Client: The target is the FMN-binding protein from Xianfuyuplasma coldseepsis: MFITLSQNMKTINAITIPEVDITSWEDTVVQGEYYYKDQIGATVEVTITDGTITDIRFIEHLYGLGGKAEVIIDDIIAQQTLQVDDVAGATTSSHVIKLAILNALEEE

The starting nanobody, numbered sequentially, is: EVKLVESGGGLVQPGGSLRLSCAASGSRFSFQNMGWYRQTPGKQRDLVADILLSGDPDYGDSVKGRFTISRDNTKNTVYLQMNSLKPEDTAVYYCYGVTPIRPDYWGQGTQVTVSS

Computed backbone of the complex, before any changes:
Amino acid sequence: MFITLSQNMKTINAITIPEVDITSWEDTVVQGEYYYKDQIGATVEVTITDGTITDIRFIEHLYGLGGKAEVIIDDIIAQQTLQVDDVAGATTSSHVIKLAILNALEEE
Amino acid sequence: EVKLVESGGGLVQPGGSLRLSCAASGSRFSFQNMGWYRQTPGKQRDLVADILLSGDPDYGDSVKGRFTISRDNTKNTVYLQMNSLKPEDTAVYYCYGVTPIRPDYWGQGTQVTVSS
Repeated sequence: MFITLSQNMKTINAITIPEVDITSWEDTVVQGEYYYKDQIGATVEVTITDGTITDIRFIEHLYGLGGKAEVIIDDIIAQQTLQVDDVAGATTSSHVIKLAILNALEEE
Repeated sequence: EVKLVESGGGLVQPGGSLRLSCAASGSRFSFQNMGWYRQTPGKQRDLVADILLSGDPDYGDSVKGRFTISRDNTKNTVYLQMNSLKPEDTAVYYCYGVTPIRPDYWGQGTQVTVSS
């Protein structure tokens, strides 16, 4: 029983997603992931060409209605930032996708 | 290096109180969610309490009304006030935290023992 599902959504939705600067990066393909309590998460592959994100490919997206949030990658690529609006009605999945991309692009 | 360091565990009589602390350090990112799980031998870790950066708390059913979680964001520290302790509260208590980079940082654990 997942009495904590609402808590997981609150946690994910509250995370501030920082800006990332990749403009000096060499061409590469990197993988990132973010999974919260095995309930919701994503694994993505991010293609960097000439210091820009040129492709984002889903390896896994765990959250059944997450399909509509996946269009957020179009805005991310078009605007070259994670600071794009969440997909209406899919805020948690939108955040998880952004966090997985952030994980591909940042280290602690 | 990201670290979560617990303190304040120990031995206490039933009906007594303890206060746990967990100090977080070493992350480039703010800890969004911090909290406590506990574990007895042979069992999974159970949620005790967690608290969002905003101060919004949540509690496991068995500790509601007896335990209070709080945080000091200027110190990156979370606290657990444990009152009316019972023998069934005996466990190793683990601090945990969530950042934008990772959702599951864990401390080393601190033993709480409640016995007469």

Consultant: Every structure and binding effect here is a computed prediction, not a measurement.

Client: The first round is Arg28→Asp in the binder's CDR1. The arginine forms a salt bridge with the target's Glu106 and hydrogen-bonds through backbone atoms with Glu107 and Glu108. What happens?

Consultant: Predicted binding is much weaker, and no reliable pose emerges. A negative charge is probably repelled by this acidic tail. The starting design remains the incumbent.

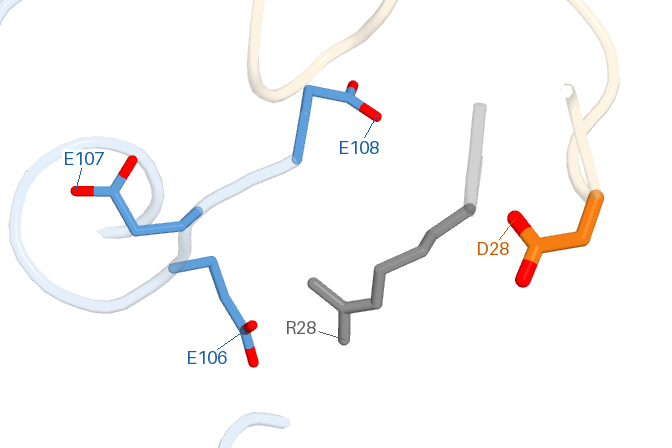
Arg28→Asp laid onto the earlier pose near target Glu106, Glu107 and Glu108, with the old side chain gray, the new one orange and target residues blue. Dashes in these pictures mark polar contacts in a single prediction; a bond that most other predictions lack is treated as absent in the text.

Client: What about Pro100→Ile in CDR3, where the proline rests against the target's Ile15?

Consultant: It is predicted to bind more weakly. Isoleucine also reaches the target's Pro18 and Leu102, but the binder's Val2 and Ser27 lose target Glu108, and Phe29 loses Pro18. The added bulk may displace neighboring contacts.

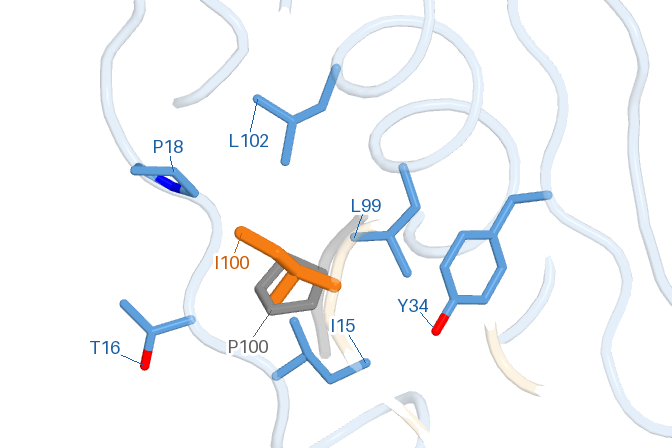
Pro100→Ile among target Ile15, Pro18 and Leu102.

Client: And Arg102→Lys in CDR3? The arginine only grazes the target's Tyr34.

Consultant: Predicted binding is stronger, making this the incumbent. Lysine is just as peripheral, though the binder's Thr99 gains a hydrogen bond to target Glu108. Any benefit seems indirect, since the residue's own contacts do not explain it.

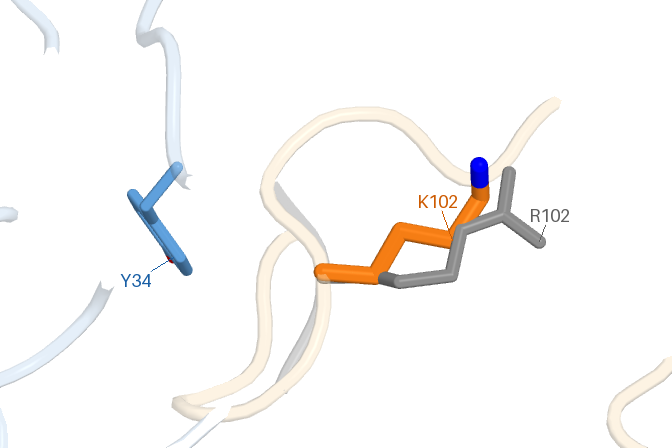
Arg102→Lys beside target Tyr34.

Client: Next is Arg28→Lys + Tyr105→Asn. Arg28 holds the target's Glu106 and the Glu107 backbone, while Tyr105 in CDR3 lies against and hydrogen-bonds to Glu108.

Consultant: The pair is predicted to bind much more weakly. Lysine keeps the salt bridge but misses the backbone bond, and asparagine finds no lasting contact. Both plausibly loosen the hold on the tail, though their effects cannot be separated.

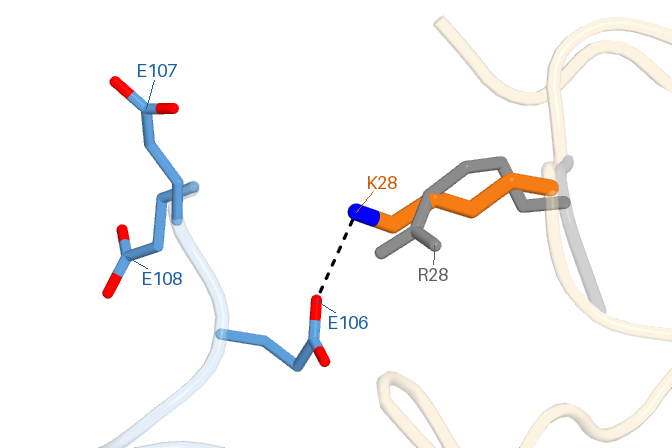
Arg28→Lys near target Glu106, Glu107 and Glu108.

Client: How does Ser27→Asn fare? This CDR1 serine hydrogen-bonds to the target's Glu108.

Consultant: Predicted binding becomes much weaker. Asparagine makes no stable contact, and the binder's Val2, Thr99 and Tyr105 also lose interactions with Glu108. A small hydroxyl seems to position that glutamate in a way the larger amide cannot.

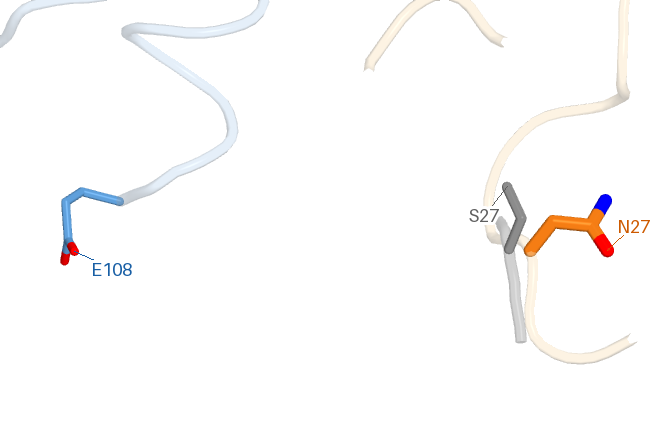
Ser27→Asn beside target Glu108.

Client: Then Phe29→Ile, in CDR1, where the ring sits against the target's Pro18 and Glu108?

Consultant: This variant is predicted to bind much more weakly and has no dependable pose. Aromatic rings stack well on proline, and a branched aliphatic side chain may be unable to replace that flat surface.

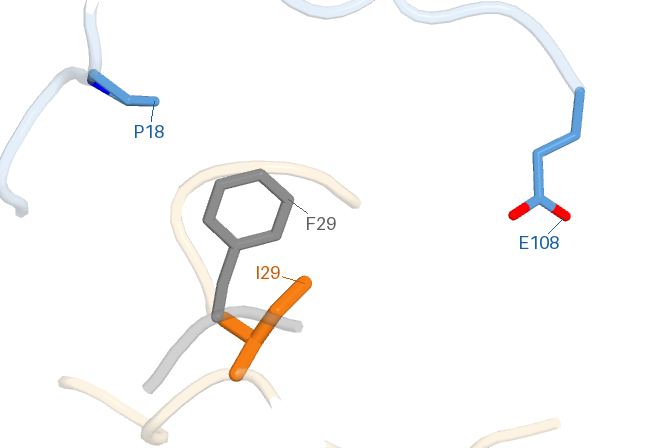
Phe29→Ile near target Pro18 and Glu108.

Client: Consider Asn33→Ser + Pro103→Leu. Asn33 in CDR1 hydrogen-bonds to the target's Thr11 and Tyr36; Pro103 in CDR3 lies on its strand residues Tyr34, Tyr35 and Tyr36.

Consultant: Together they give much weaker predicted binding. Serine scarcely reaches Thr11, while leucine trades Tyr35 for the target's Ile12. Despite some gains elsewhere, the lost hydrogen bonds or the altered fit against the tyrosines could be responsible.

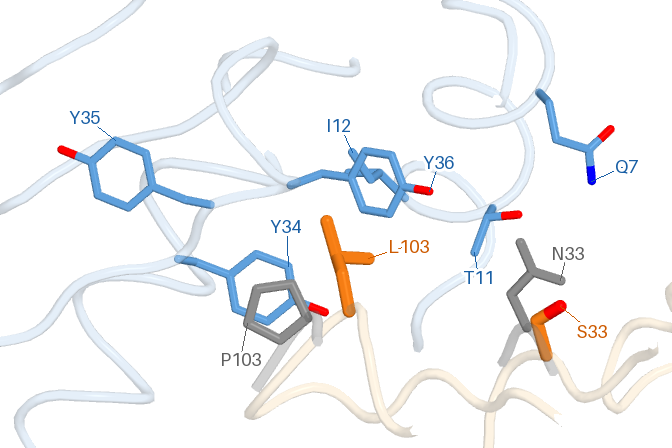
Asn33→Ser + Pro103→Leu near target Thr11, Ile12, Tyr34, Tyr35 and Tyr36.

Client: What of Arg28→Lys + Pro100→Leu? These replace the binder's contacts with target Glu106 and Glu107, and with Ile15, respectively.

Consultant: Predicted binding is much weaker, with no trustworthy pose. Lysine offers fewer hydrogen-bond donors than arginine, and leucine may crowd the site, but this round cannot apportion the blame.

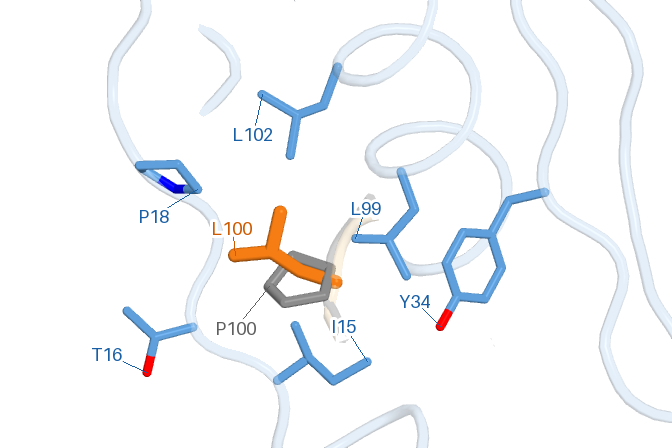
Pro100→Leu among target Ile15, Pro18 and Leu102.

Client: And Pro100→Ser + Lys102→Met? The proline touches the target's Ile15, and the lysine brushes Tyr34.

Consultant: The combination is predicted to bind much more weakly, and its placement is uncertain. A polar group at a hydrophobic patch could hurt, as could removing a positive charge near an acidic target. Neither is isolated here.

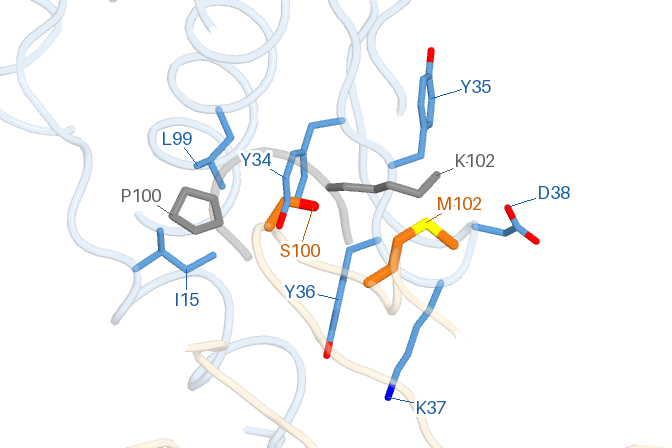
Pro100→Ser + Lys102→Met laid onto the earlier pose near target Ile15, Tyr34 and Leu99.

Client: In CDR2 there is Asp56→Glu. The aspartate pairs with the target's Lys10, and its backbone hydrogen-bonds to Gln7.

Consultant: Here predicted binding is weaker. The salt bridge survives, but the Gln7 bond goes, as does contact between the binder's Leu52 and Lys10. The longer side chain may hold the loop farther from this helix.

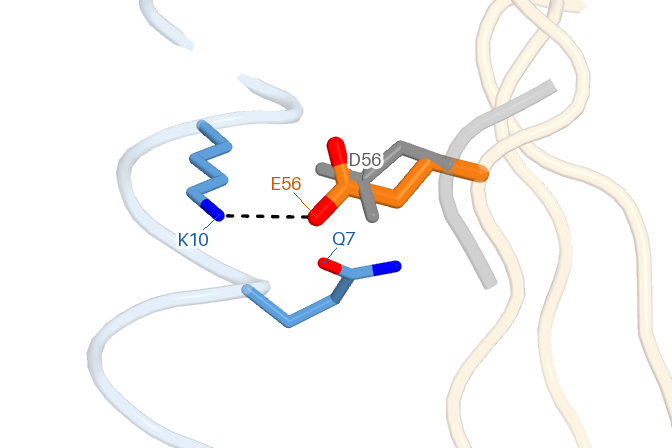
Asp56→Glu near target Gln7 and Lys10.

Client: What does Phe29→Leu do to the ring's contact with the target's Pro18 and Glu108?

Consultant: The variant is predicted to bind much more weakly, without a convincing pose. With isoleucine behaving similarly, hydrophobicity alone appears insufficient; the ring's size or shape probably matters.

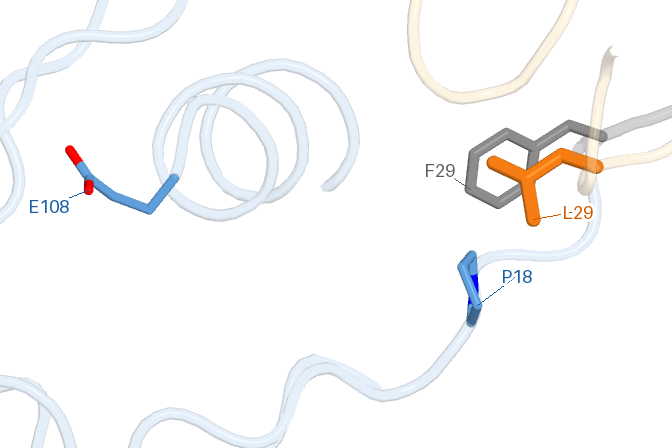
Phe29→Leu near target Pro18 and Glu108.

Client: Now Thr99→Ile in CDR3. The threonine hydrogen-bonds to the target's Glu108 and, through its backbone, to Tyr34.

Consultant: Much weaker binding is predicted, and the complex has no well-defined arrangement. Isoleucine removes a hydroxyl and puts hydrocarbon near a carboxylate, and its bulk may also disturb the backbone pairing.

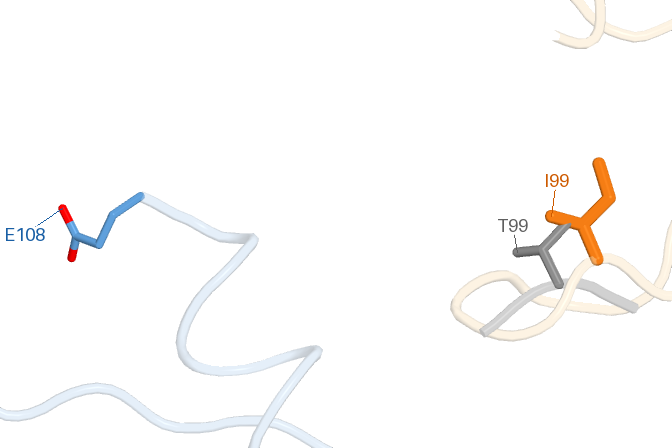
Thr99→Ile beside target Glu108.

Client: How about Asn33→Leu + Asp58→Asn? Asn33 hydrogen-bonds to the target's Thr11 and Tyr36, and Asp58 in CDR2 leans on Gln7.

Consultant: This design is predicted to bind more tightly and becomes the incumbent. Leucine sits against Thr11 without those bonds, and asparagine stays on Gln7. The binder's Gln32 gains a bond to the target's Thr16 backbone and Leu52 reaches Ala14, although Thr99 loses Glu108. Those particular bonds of Asn33 and Thr99 therefore look dispensable. Nonpolar packing or reduced negative charge might help, but neither mutation can take sole credit.

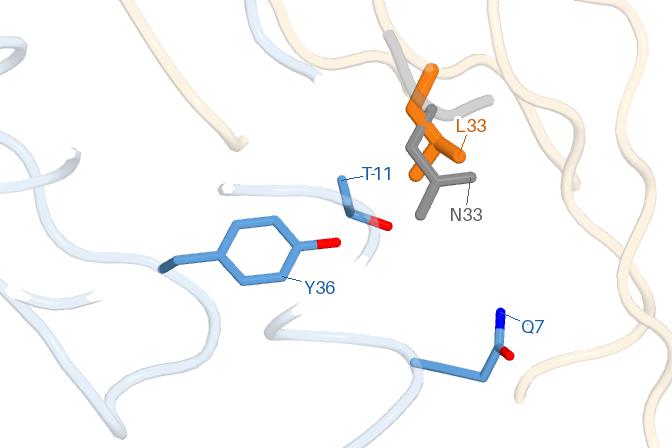
Asn33→Leu near target Gln7, Thr11 and Tyr36.

Client: Next comes Lys102→Arg + Pro103→Ser. The lysine skims the target's Tyr34, and the proline rests on Tyr34 and Tyr36.

Consultant: Predicted binding is much weaker. Arginine remains marginal, while serine keeps both contacts and adds a hydrogen bond to the target's Tyr35 backbone. The contacts do not explain the decline. Losing proline's rigidity may contribute, as may undoing the earlier lysine mutation.

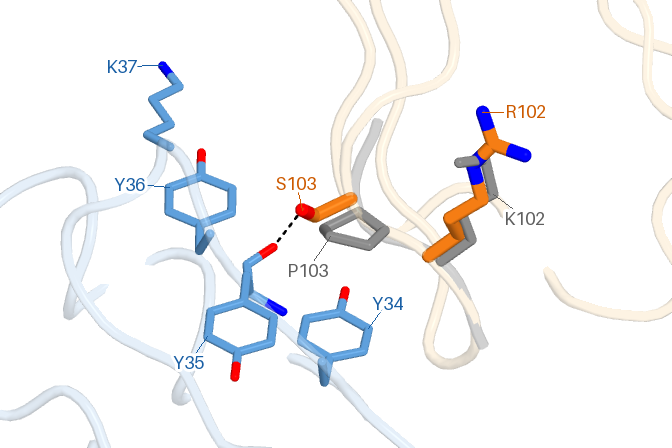
Lys102→Arg + Pro103→Ser near target Tyr34, Tyr35, Tyr36 and Lys37.

Client: And Pro100→Ala, with the proline now against the target's Ile15 and Pro18?

Consultant: Predicted binding is essentially unchanged, so the incumbent stays. Alanine only lightly touches those residues and their neighbors. The binder's Ile101 gains contact with target Asn103, while Gln32 loses its Thr16 bond. A small nonpolar residue seems sufficient here.

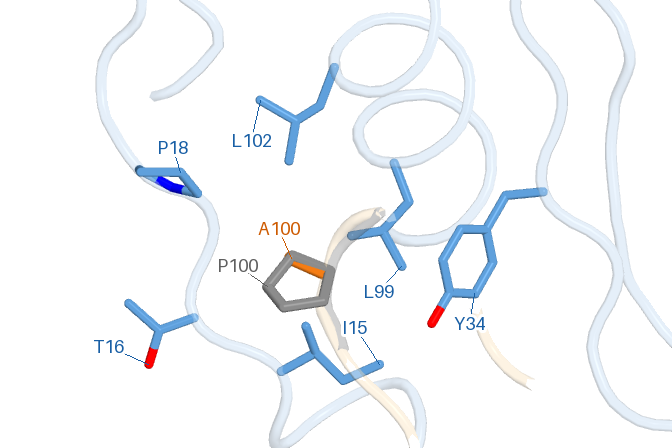
Pro100→Ala among target Ile15, Pro18, Leu99 and Leu102.

Client: What about Val98→Leu in CDR3? The valine hardly reaches the target's Ile15, Tyr34 and Tyr36.

Consultant: It is predicted to bind more tightly and takes over as the incumbent. Leucine settles against Ile15 and Tyr36, probably filling a hydrophobic gap that valine leaves open. Nearby, the binder's Pro103 gives up Tyr36, and Ile101 shifts from target Glu106 to Glu107.

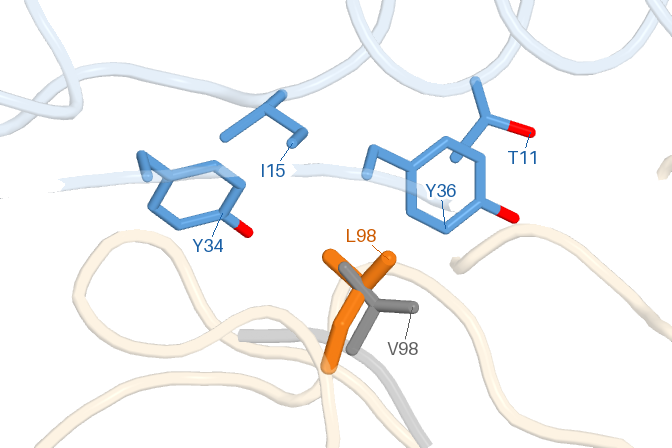
Val98→Leu near target Thr11, Ile15, Tyr34 and Tyr36.

Client: And Pro100→Leu by itself? The proline still contacts the target's Ile15 and Pro18.

Consultant: Predicted binding is much weaker. Leucine adds contact with the target's Leu102, but the binder's Phe29 loses Pro18, Gln32 loses Thr16 and Leu98 loses Ile15. As with isoleucine, extra bulk appears to compete with neighbors for the same surface.

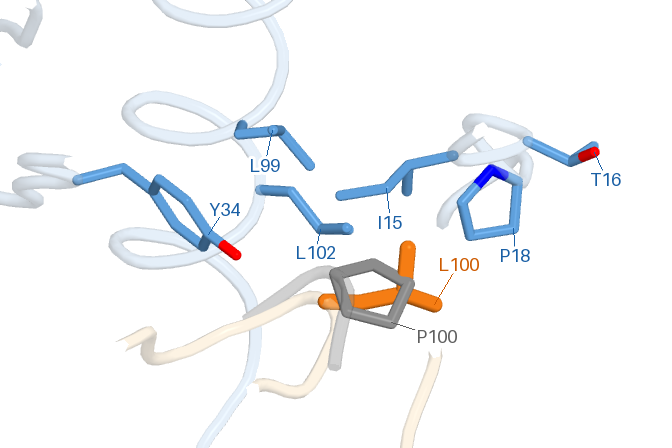
Pro100→Leu among target Ile15, Thr16, Pro18 and Leu102.

Client: Which design is best overall?

Consultant: The one carrying Asn33→Leu + Asp58→Asn + Val98→Leu + Arg102→Lys. It has a confidently modelled interface and is predicted to bind much more tightly than the start.

Its sequence is: EVKLVESGGGLVQPGGSLRLSCAASGSRFSFQLMGWYRQTPGKQRDLVADILLSGDPNYGDSVKGRFTISRDNTKNTVYLQMNSLKPEDTAVYYCYGLTPIKPDYWGQGTQVTVSS

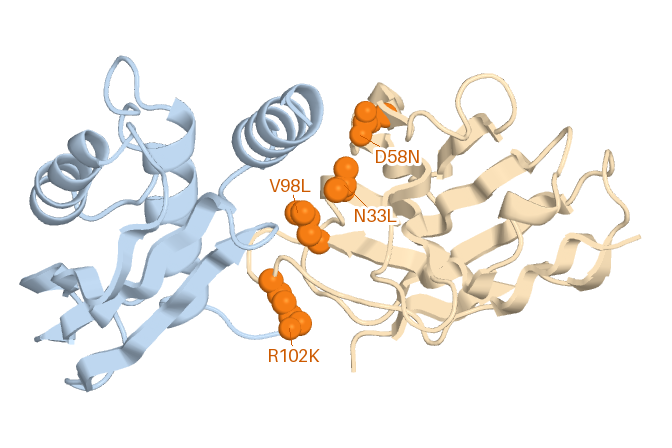
The final complex, with the target pale blue, the binder pale orange and side chains that differ from the start as orange spheres.

Client: What does this target want from a binder?

Consultant: At the target's acidic tail, Glu106 to Glu108, the predictions favor a positive charge and well-placed hydrogen-bond donors: the binder's Arg28, Ser27 and Tyr105. Against target Pro18, they favor the aromatic Phe29.

Around the target's Ile15 and strand tyrosines, they favor nonpolar side chains sized to fit: leucine at binder position 98, but compact proline or alanine at 100. Thr99 pairs its backbone with target Tyr34, and Pro103 and the peripheral Lys102 are worth keeping. Along the helix bearing target Gln7, Lys10 and Thr11, they favor the short acidic Asp56, with Leu33 and Asn58 supported only as a pair.

They disfavor an acid at binder position 28, aliphatic replacements at 29 and bulkier residues at 27, 56, 99 or 100. Extra contacts appear to help only when the surrounding interface can accommodate them.